Mutational analysis of a minibinder against a Helicobacter DUF2147 protein

This site on a DUF2147 domain-containing protein from an unclassified Helicobacter presents a mixed chemical problem. Nonpolar side chains, many of them on loops, lie among polar and charged groups. A binder has to cover the former without stripping the latter of water and leaving them unpaired. All structures and binding effects below are computed, and none of these binders has been made or assayed.

Target sequence: MQGDVKSCLSTQPSATGCLSGFYKVPNFLIFKGGYVYVLVHEGRIFAYGVENLDKSPAGKDPHNPIKSLRERSDKGTIFLKDLKILGMNLRDGFSYNFQNGSTYYTKGKILDSGDLELSFALDSMHILGKSFVWERLSDEQASALGLQKLDNETALKTLVR

Starting binder, 63 residues: MVRVELPLDVAVDFLRELGYTVRFRDSGAADAILDGEARFVLRPLYYDEDGRARRFLLQRARQ

The two are predicted to dock like this:
Amino acid sequence: MQGDVKSCLSTQPSATGCLSGFYKVPNFLIFKGGYVYVLVHEGRIFAYGVENLDKSPAGKDPHNPIKSLRERSDKGTIFLKDLKILGMNLRDGFSYNFQNGSTYYTKGKILDSGDLELSFALDSMHILGKSFVWERLSDEQASALGLQKLDNETALKTLVR
Amino acid sequence: MVRVELPLDVAVDFLRELGYTVRFRDSGAADAILDGEARFVLRPLYYDEDGRARRFLLQRARQ
Repeated sequence: MQGDVKSCLSTQPSATGCLSGFYKVPNFLIFKGGYVYVLVHEGRIFAYGVENLDKSPAGKDPHNPIKSLRERSDKGTIFLKDLKILGMNLRDGFSYNFQNGSTYYTKGKILDSGDLELSFALDSMHILGKSFVWERLSDEQASALGLQKLDNETALKTLVR
Repeated sequence: MVRVELPLDVAVDFLRELGYTVRFRDSGAADAILDGEARFVLRPLYYDEDGRARRFLLQRARQ
């Protein structure tokens, strides 16, 4: 789908087949990079971690404000949620950072390459925020790395309202 | 002027990663300085039972 994402979106309003897949997330300051799976559900983007860039084992969630959630895995648990798809623009999402237990405002855009440029900010106006790129992996790249997704239903059950 | 629902110490760490210098006032408010100029003030709005500021007001600094 890389290189064809704009064409795909124009013919598939749900965007499910156009955007779902594995992405490489860079290390970003205190945010730990890794491989993530992106899914589309009801016109919104959700994502969960699959594997750390350095191949280190999955961690827990010790900084979560909710004590009962602190033993959950930081892999296979939705951390990006409710990011609305509006054409090539992505709006009004939220991203949880396992490293500090805080949730950031998320917006962005779909690049012509199929990559996602996402802005993470402290505030809803994105005054204090920074953007970086989630690089879309081809099916061949994902397979070569041994990346495996969950069923979408299983992943979505990890959402905390 | 914007209300922020993140802990102030997390916000300070994020600002420092963006290149800001952060100086605390005696009041507990923080000045965020970039390129030698104060750009924002972060004012605690609420402290939890552990004394951690869980909300703050983000203001543009007055010149």

In the starting model, the binder's first strand lies against target S102, Y104 and L122, and its first helix sets F14 among target F28, F31, Y104, L122 and G129. Binder L15, Y20, F40 and L58 gather around target L128. Every mutation is made in the binder and compared with the current lead, initially the starting design.

Round 1. L58I alters a residue of the binder's fifth strand that rests on target L128. The predicted annotation is affinity-neutral, and the mutation is not kept. I58 still meets L128, while binder L6 slips off target S102 and Y104. Either aliphatic isomer appears able to supply this nonpolar contact.

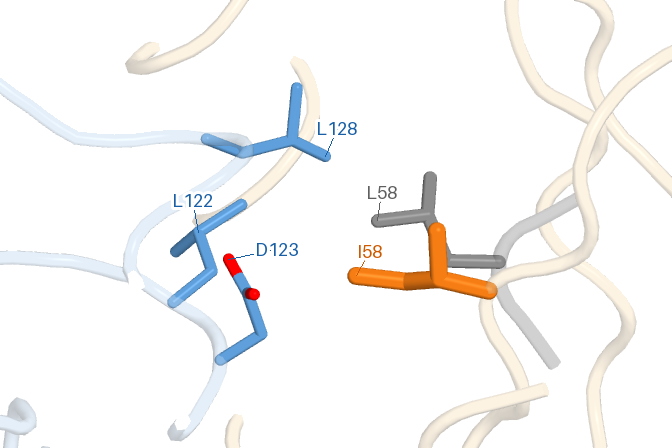
L58I near target L122, D123 and L128, with the old side chain in gray, the new one in orange and target residues in blue. These views use one predicted model apiece and draw its polar contacts as dashes; the discussion ignores those that don't recur across predictions.

Round 2. L6Y+V10S replaces a first-strand leucine lying against target S102, Y104 and L122, and a helix valine touching target N100. The model would seem to leave affinity about where it was, so the lead stands. Y6 hydrogen-bonds to S102 and keeps L122, whereas S10 has no steady partner. The polar gain may offset the lost packing, although the mutations are not separated.

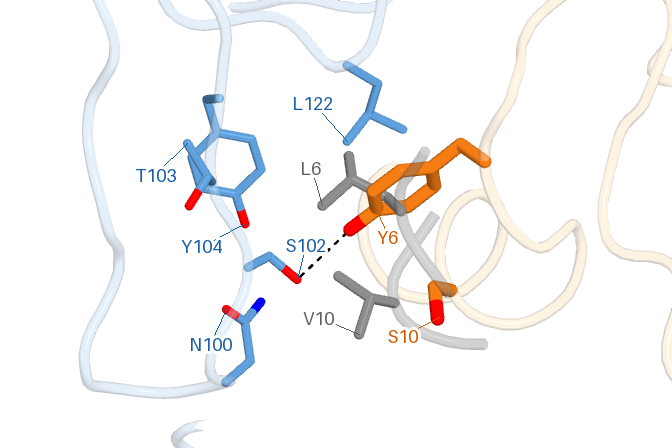
L6Y+V10S with target N100, S102, Y104 and L122.

Round 3. L6R changes the same leucine, again starting from its contacts with target S102, Y104 and L122. Predicted binding improves, and this variant becomes the current lead. R6 hydrogen-bonds to the backbone of target T103 and L122 while still packing against L122. Arginine probably suits this spot because its aliphatic stem covers the leucine and its guanidinium group donates to backbone carbonyls. Elsewhere, binder F56 reaches target L128, while binder V4, E17 and Y20 lose packing contacts.

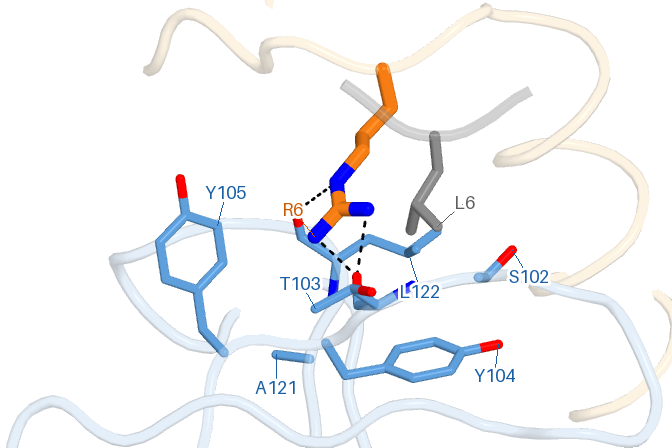
L6R with target S102, T103, Y104 and L122.

Round 4. F14I replaces the helix phenylalanine seated among target F31, Y104, L122 and G129. The computed verdict is severe impairment, and F14 stays. The variant cannot be placed on the target with confidence. Isoleucine is also hydrophobic, but it is smaller, β-branched and less suited to a helix, and it probably cannot fill the space that the flat ring spans.

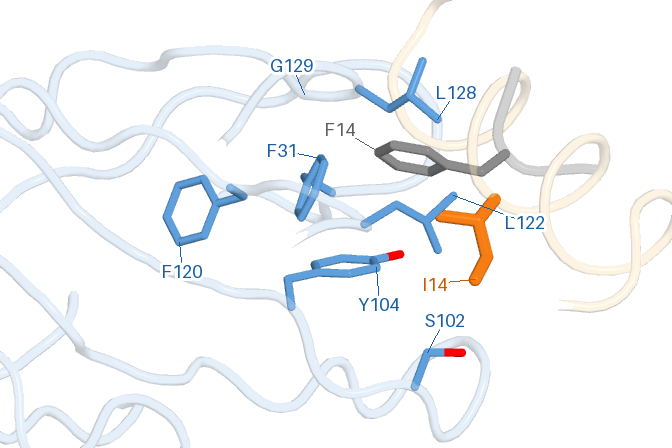
F14I with target F31, Y104, L122 and G129.

Round 5. R6L+R16E removes the arginine bonded to the backbone of target T103 and L122, and reverses the charge of a helix residue with no steady target partner. The predicted call is reduced binding, and the pair is dropped. L6 recovers its packing on target S102, Y104 and L122, and E16 makes no lasting contact. Loss of the backbone hydrogen bonds is the likely cause, in line with round 3, though R16E may contribute.

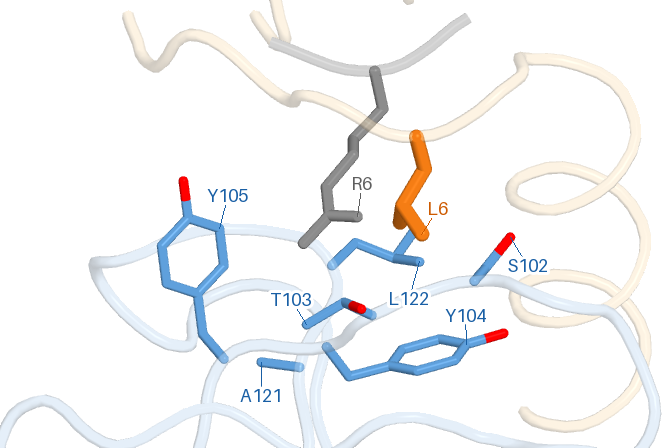
R6L with target S102, T103, Y104 and L122.

Round 6. V2Y+R6I changes a loop valine that only grazes target M125 and I127, together with the backbone-bonding R6. The pair is predicted to be affinity-reducing and is not retained. Y2 packs against M125 and I127, and I6 keeps only the contact with target L122. The added nonpolar contact plausibly fails to replace the arginine's hydrogen bonds, but neither mutation is examined alone.

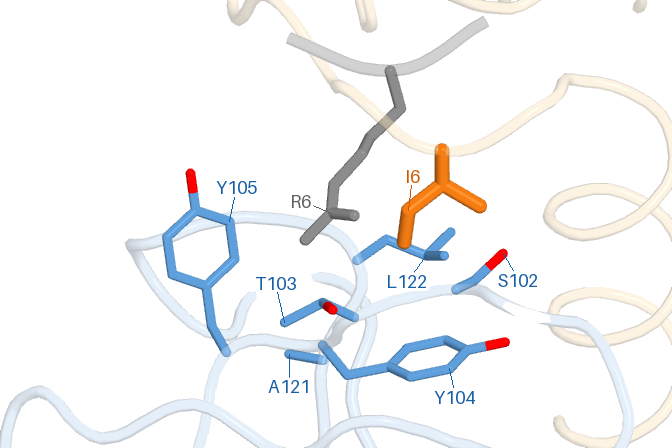
R6I with target T103, Y104 and L122.

Round 7. E49D shortens an acidic loop residue that has no steady contact with the target. Modelled affinity appears to stay much as it was, and the lead is unchanged. D49 also lacks a partner, and binder F14 loses contact with target F31. Preserving the charge at a position outside the interface would be expected to matter little.

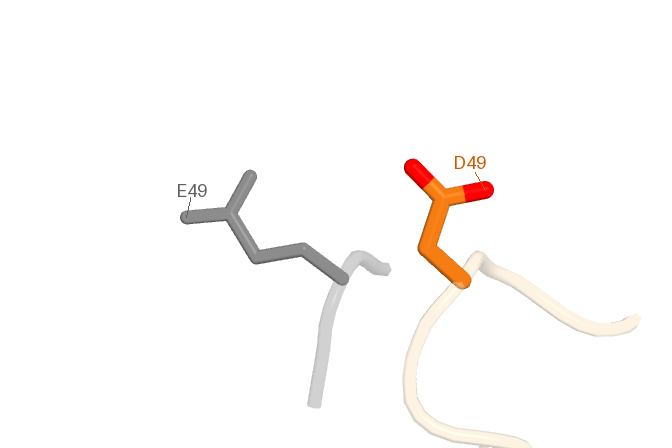
E49D, with no target residue near enough to draw.

Round 8. Y46R+F56H replaces a fourth-strand tyrosine with no steady target contact and a fifth-strand phenylalanine lying on target L128. Predicted binding improves greatly, and both mutations enter the current lead. Neither new residue engages the target steadily, but the binder shifts its position. Binder V2 now meets target D123, R6 gains a hydrogen bond to target S102, and V10 packs on target N100. Binder F14 leaves target F31 and G129, and E17 leaves target I30. The benefit may come indirectly from this reseating and cannot be assigned to either mutation.

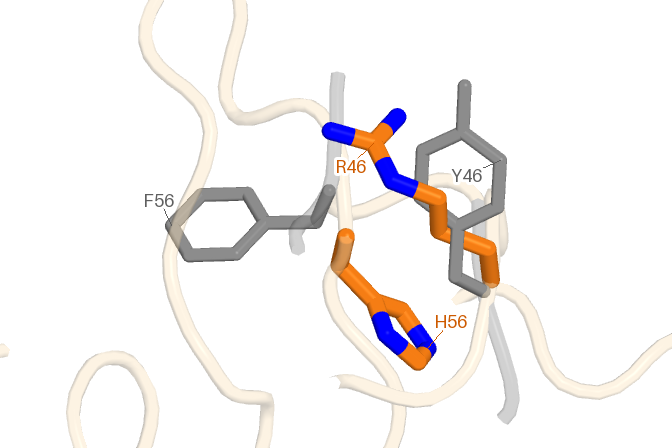
F56H+Y46R, with the two binders overlaid and no target residue near enough to draw.

Round 9. V4I+D50E lengthens a first-strand valine that skims target L122 and a loop aspartate that forms salt bridges with target K67 and R70. The modelled verdict is impairment, so the lead is retained. I4 packs on target L122 and D123, and binder E17 pairs with target K130, but E50 has no steady partner. The extra methylene may misplace the carboxylate, which would make the broken salt bridges the likelier cause.

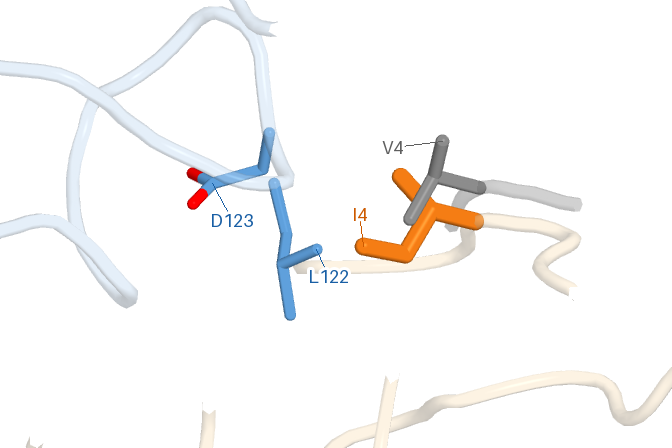
V4I with target L122 and D123.

Round 10. F40P+R60Q alters a fourth-strand phenylalanine resting on target L128 and a loop arginine in marginal contact with target I127. The prediction is sharply reduced binding, and both are discarded. No reliable binding arrangement emerges. Proline is the natural suspect, since it removes the ring and a backbone NH from a strand, but this pair alone cannot establish that.

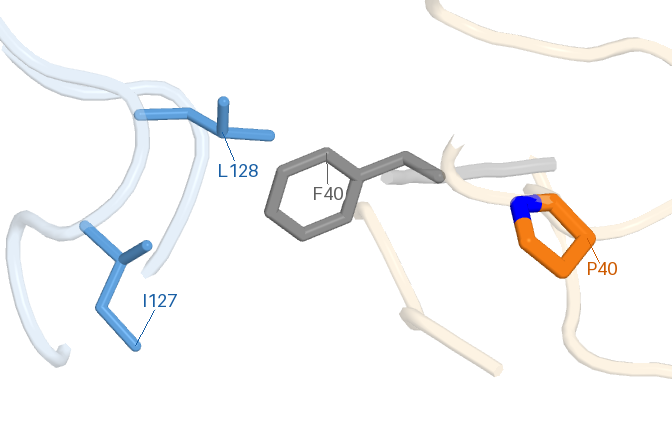
F40P with target I127 and L128, the two designs overlaid.

Round 11. A11L enlarges a helix alanine that just brushes target L122. The computed annotation is affinity-neutral, and A11 remains. L11 packs against L122, as does binder V4, while binder F14 regains target G129 and E17 pairs with target K130. These additions bring no clear benefit, perhaps because neighbouring binder residues already cover L122 adequately.

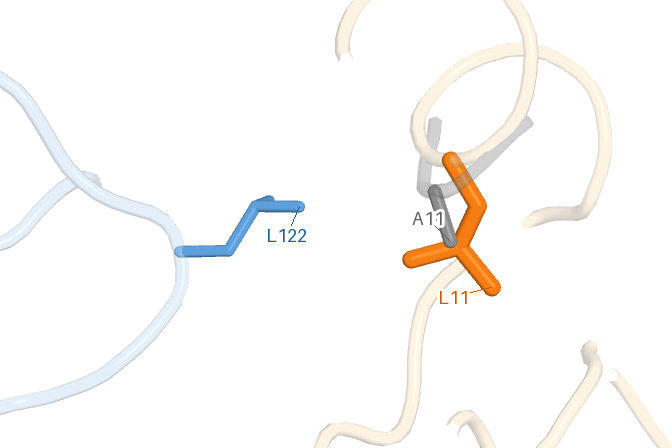
A11L with target L122.

Round 12. E49D+R55Y changes a loop residue and a fifth-strand residue, neither in steady contact with the target. The model indicates higher affinity, and the pair joins the current lead. The new side chains also stay clear of the interface. Binder E17 gains packing on target F28 and a salt bridge to target K130, F14 regains target G129, and R52 is no longer close to the like-charged target R70. Binder D50 loses target K67, and L58 loses target L128.

Relief of charge repulsion may help, but similar changes accompany the predicted decline in round 9, so contacts do not fully explain the result. The neutrality of E49D on an earlier lead points toward R55Y without isolating it.

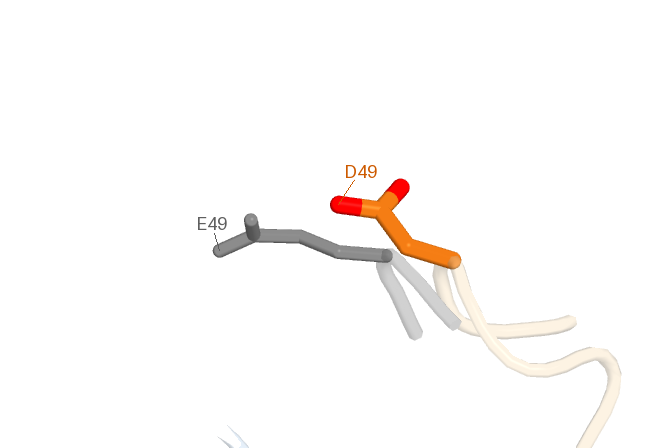
E49D, shown without target residues because none lies close by.

Round 13. Q63R replaces the binder's C-terminal residue, which has no steady target partner. Predicted binding remains comparable, and the mutation is not carried forward. R63 makes no lasting contact either, so its charge presumably faces solvent.

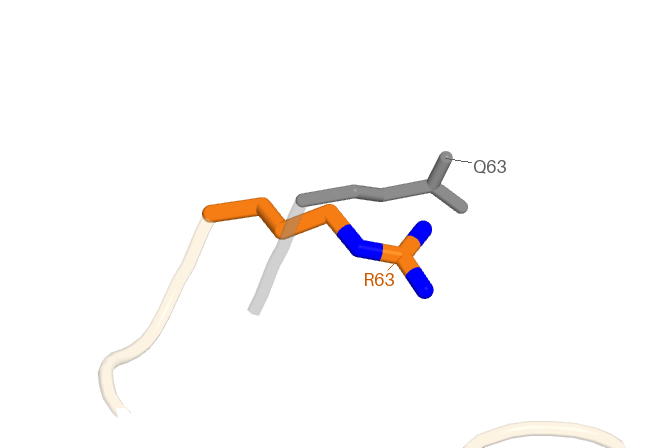
Q63R, with no target residue near enough to draw.

Round 14. R6K exchanges the arginine that packs on target L122 and bonds to the backbone of T103 and L122. The expected effect on binding is impairment, and R6 is kept. K6 preserves the packing and the bond to T103 but loses the bond to L122. Positive charge alone thus seems insufficient: the broad guanidinium group can probably span backbone acceptors that lysine's amine cannot reach together.

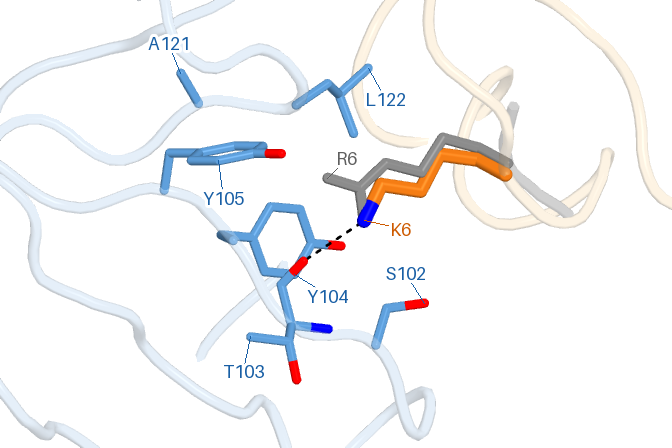
R6K with target T103, Y104 and L122.

Round 15. F40P, now introduced alone, replaces the strand phenylalanine on target L128. The predicted call is a large loss of binding, and the lead stands. Again the binder has no dependable placement, so F40P is sufficient for this effect without R60Q. Lost packing and a disturbed sheet are both plausible causes.

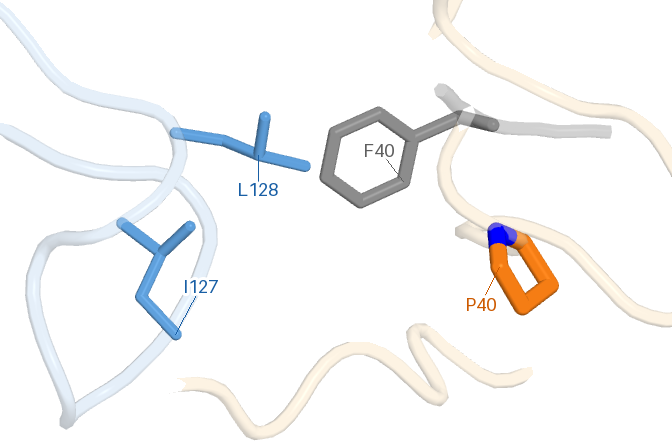
F40P with target I127 and L128.

Round 16. V2S puts a small polar residue in place of the loop valine that now packs against target D123 and I127. It is predicted to be strongly affinity-reducing and is set aside. S2 hydrogen-bonds to target S124 instead, while binder M1 meets target D123 and V4 meets target L122. An exposed hydrogen bond competes with water and is probably a poor exchange for nonpolar cover of I127.

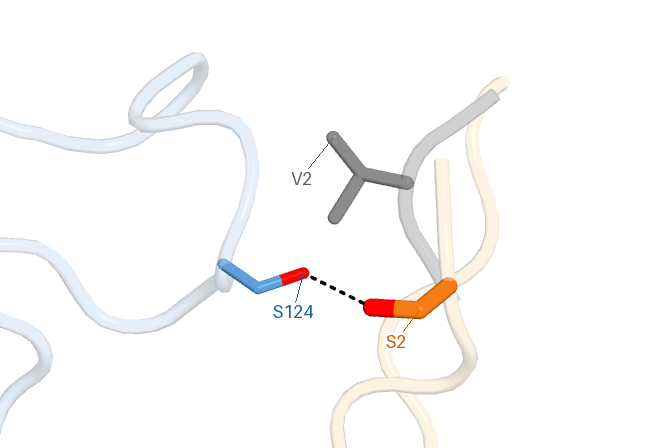
V2S with target S124, the two binders overlaid.

Round 17. R6V+D50W removes both the arginine bonded to the backbone of target T103 and L122 and the aspartate paired with target R70. Computed affinity would seem to be lower, and neither mutation is adopted. V6 scarcely reaches L122, and W50 lies against target P65. Each trades a directed polar interaction for nonpolar contact, so either could account for the decline.

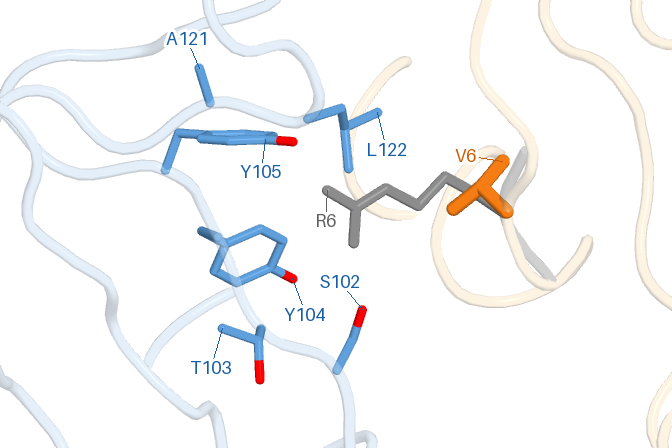
R6V with target T103, Y104 and L122.

Round 18. V4W+F40R changes the strand valine touching target D123 and the strand phenylalanine on target L128. Predicted binding deteriorates severely, and the lead is unchanged. The model finds no trustworthy arrangement for the complex. A charge beside L128 may disrupt that nonpolar cluster, and the bulky tryptophan may crowd the first strand, but their effects are not separated.

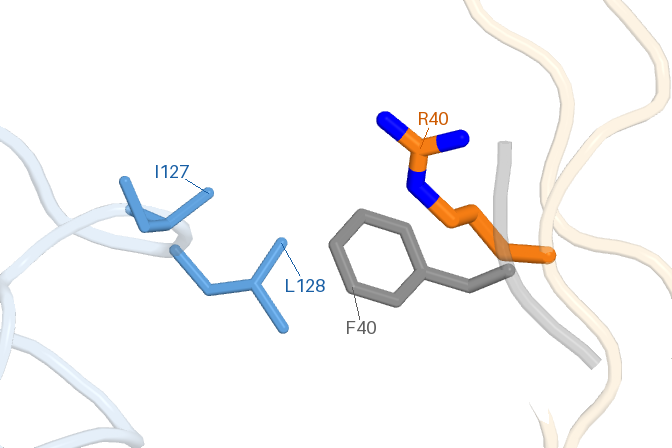
F40R with target I127 and L128, the two designs overlaid.

The best design overall is the lead from round 12, which carries L6R+Y46R+E49D+R55Y+F56H. It has a confidently modelled interface and is predicted to bind far better than the starting design.

Final binder: MVRVERPLDVAVDFLRELGYTVRFRDSGAADAILDGEARFVLRPLRYDDDGRARYHLLQRARQ

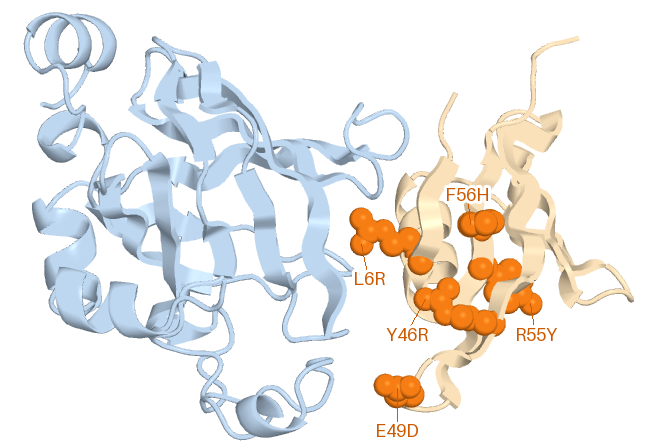
The final complex, with the target in pale blue, the binder in pale orange and side chains that differ from the start as orange spheres.

For this target, the predictions favor a nonpolar core bordered by precisely placed polar groups. Binder position 14 calls for an aromatic ring, which in the final model meets target I30, Y104, A121, L122 and G129. Binder F40 joins L15, L18 and Y20 around target L128, and position 2 favors a nonpolar side chain against target I127. Arginine is preferred at binder position 6, where it covers target L122 and bonds to the backbone of T103 and L122. More tentatively, aspartate suits binder position 50 opposite target R70. Binder E17 pairs with target K130, although that bridge alone does not track predicted affinity.

The models argue against isoleucine at binder position 14, proline at 40, serine at 2, and lysine or aliphatic residues at 6. Arginine at 40 and larger residues at 4 or 50 are suspect, but appear only in paired mutations. Extra bulk at position 11 offers no clear predicted advantage. The noncontacting binder residues R46, D49, Y55 and H56 are worth retaining in their pairs, since they may influence how the contacting residues settle on the target.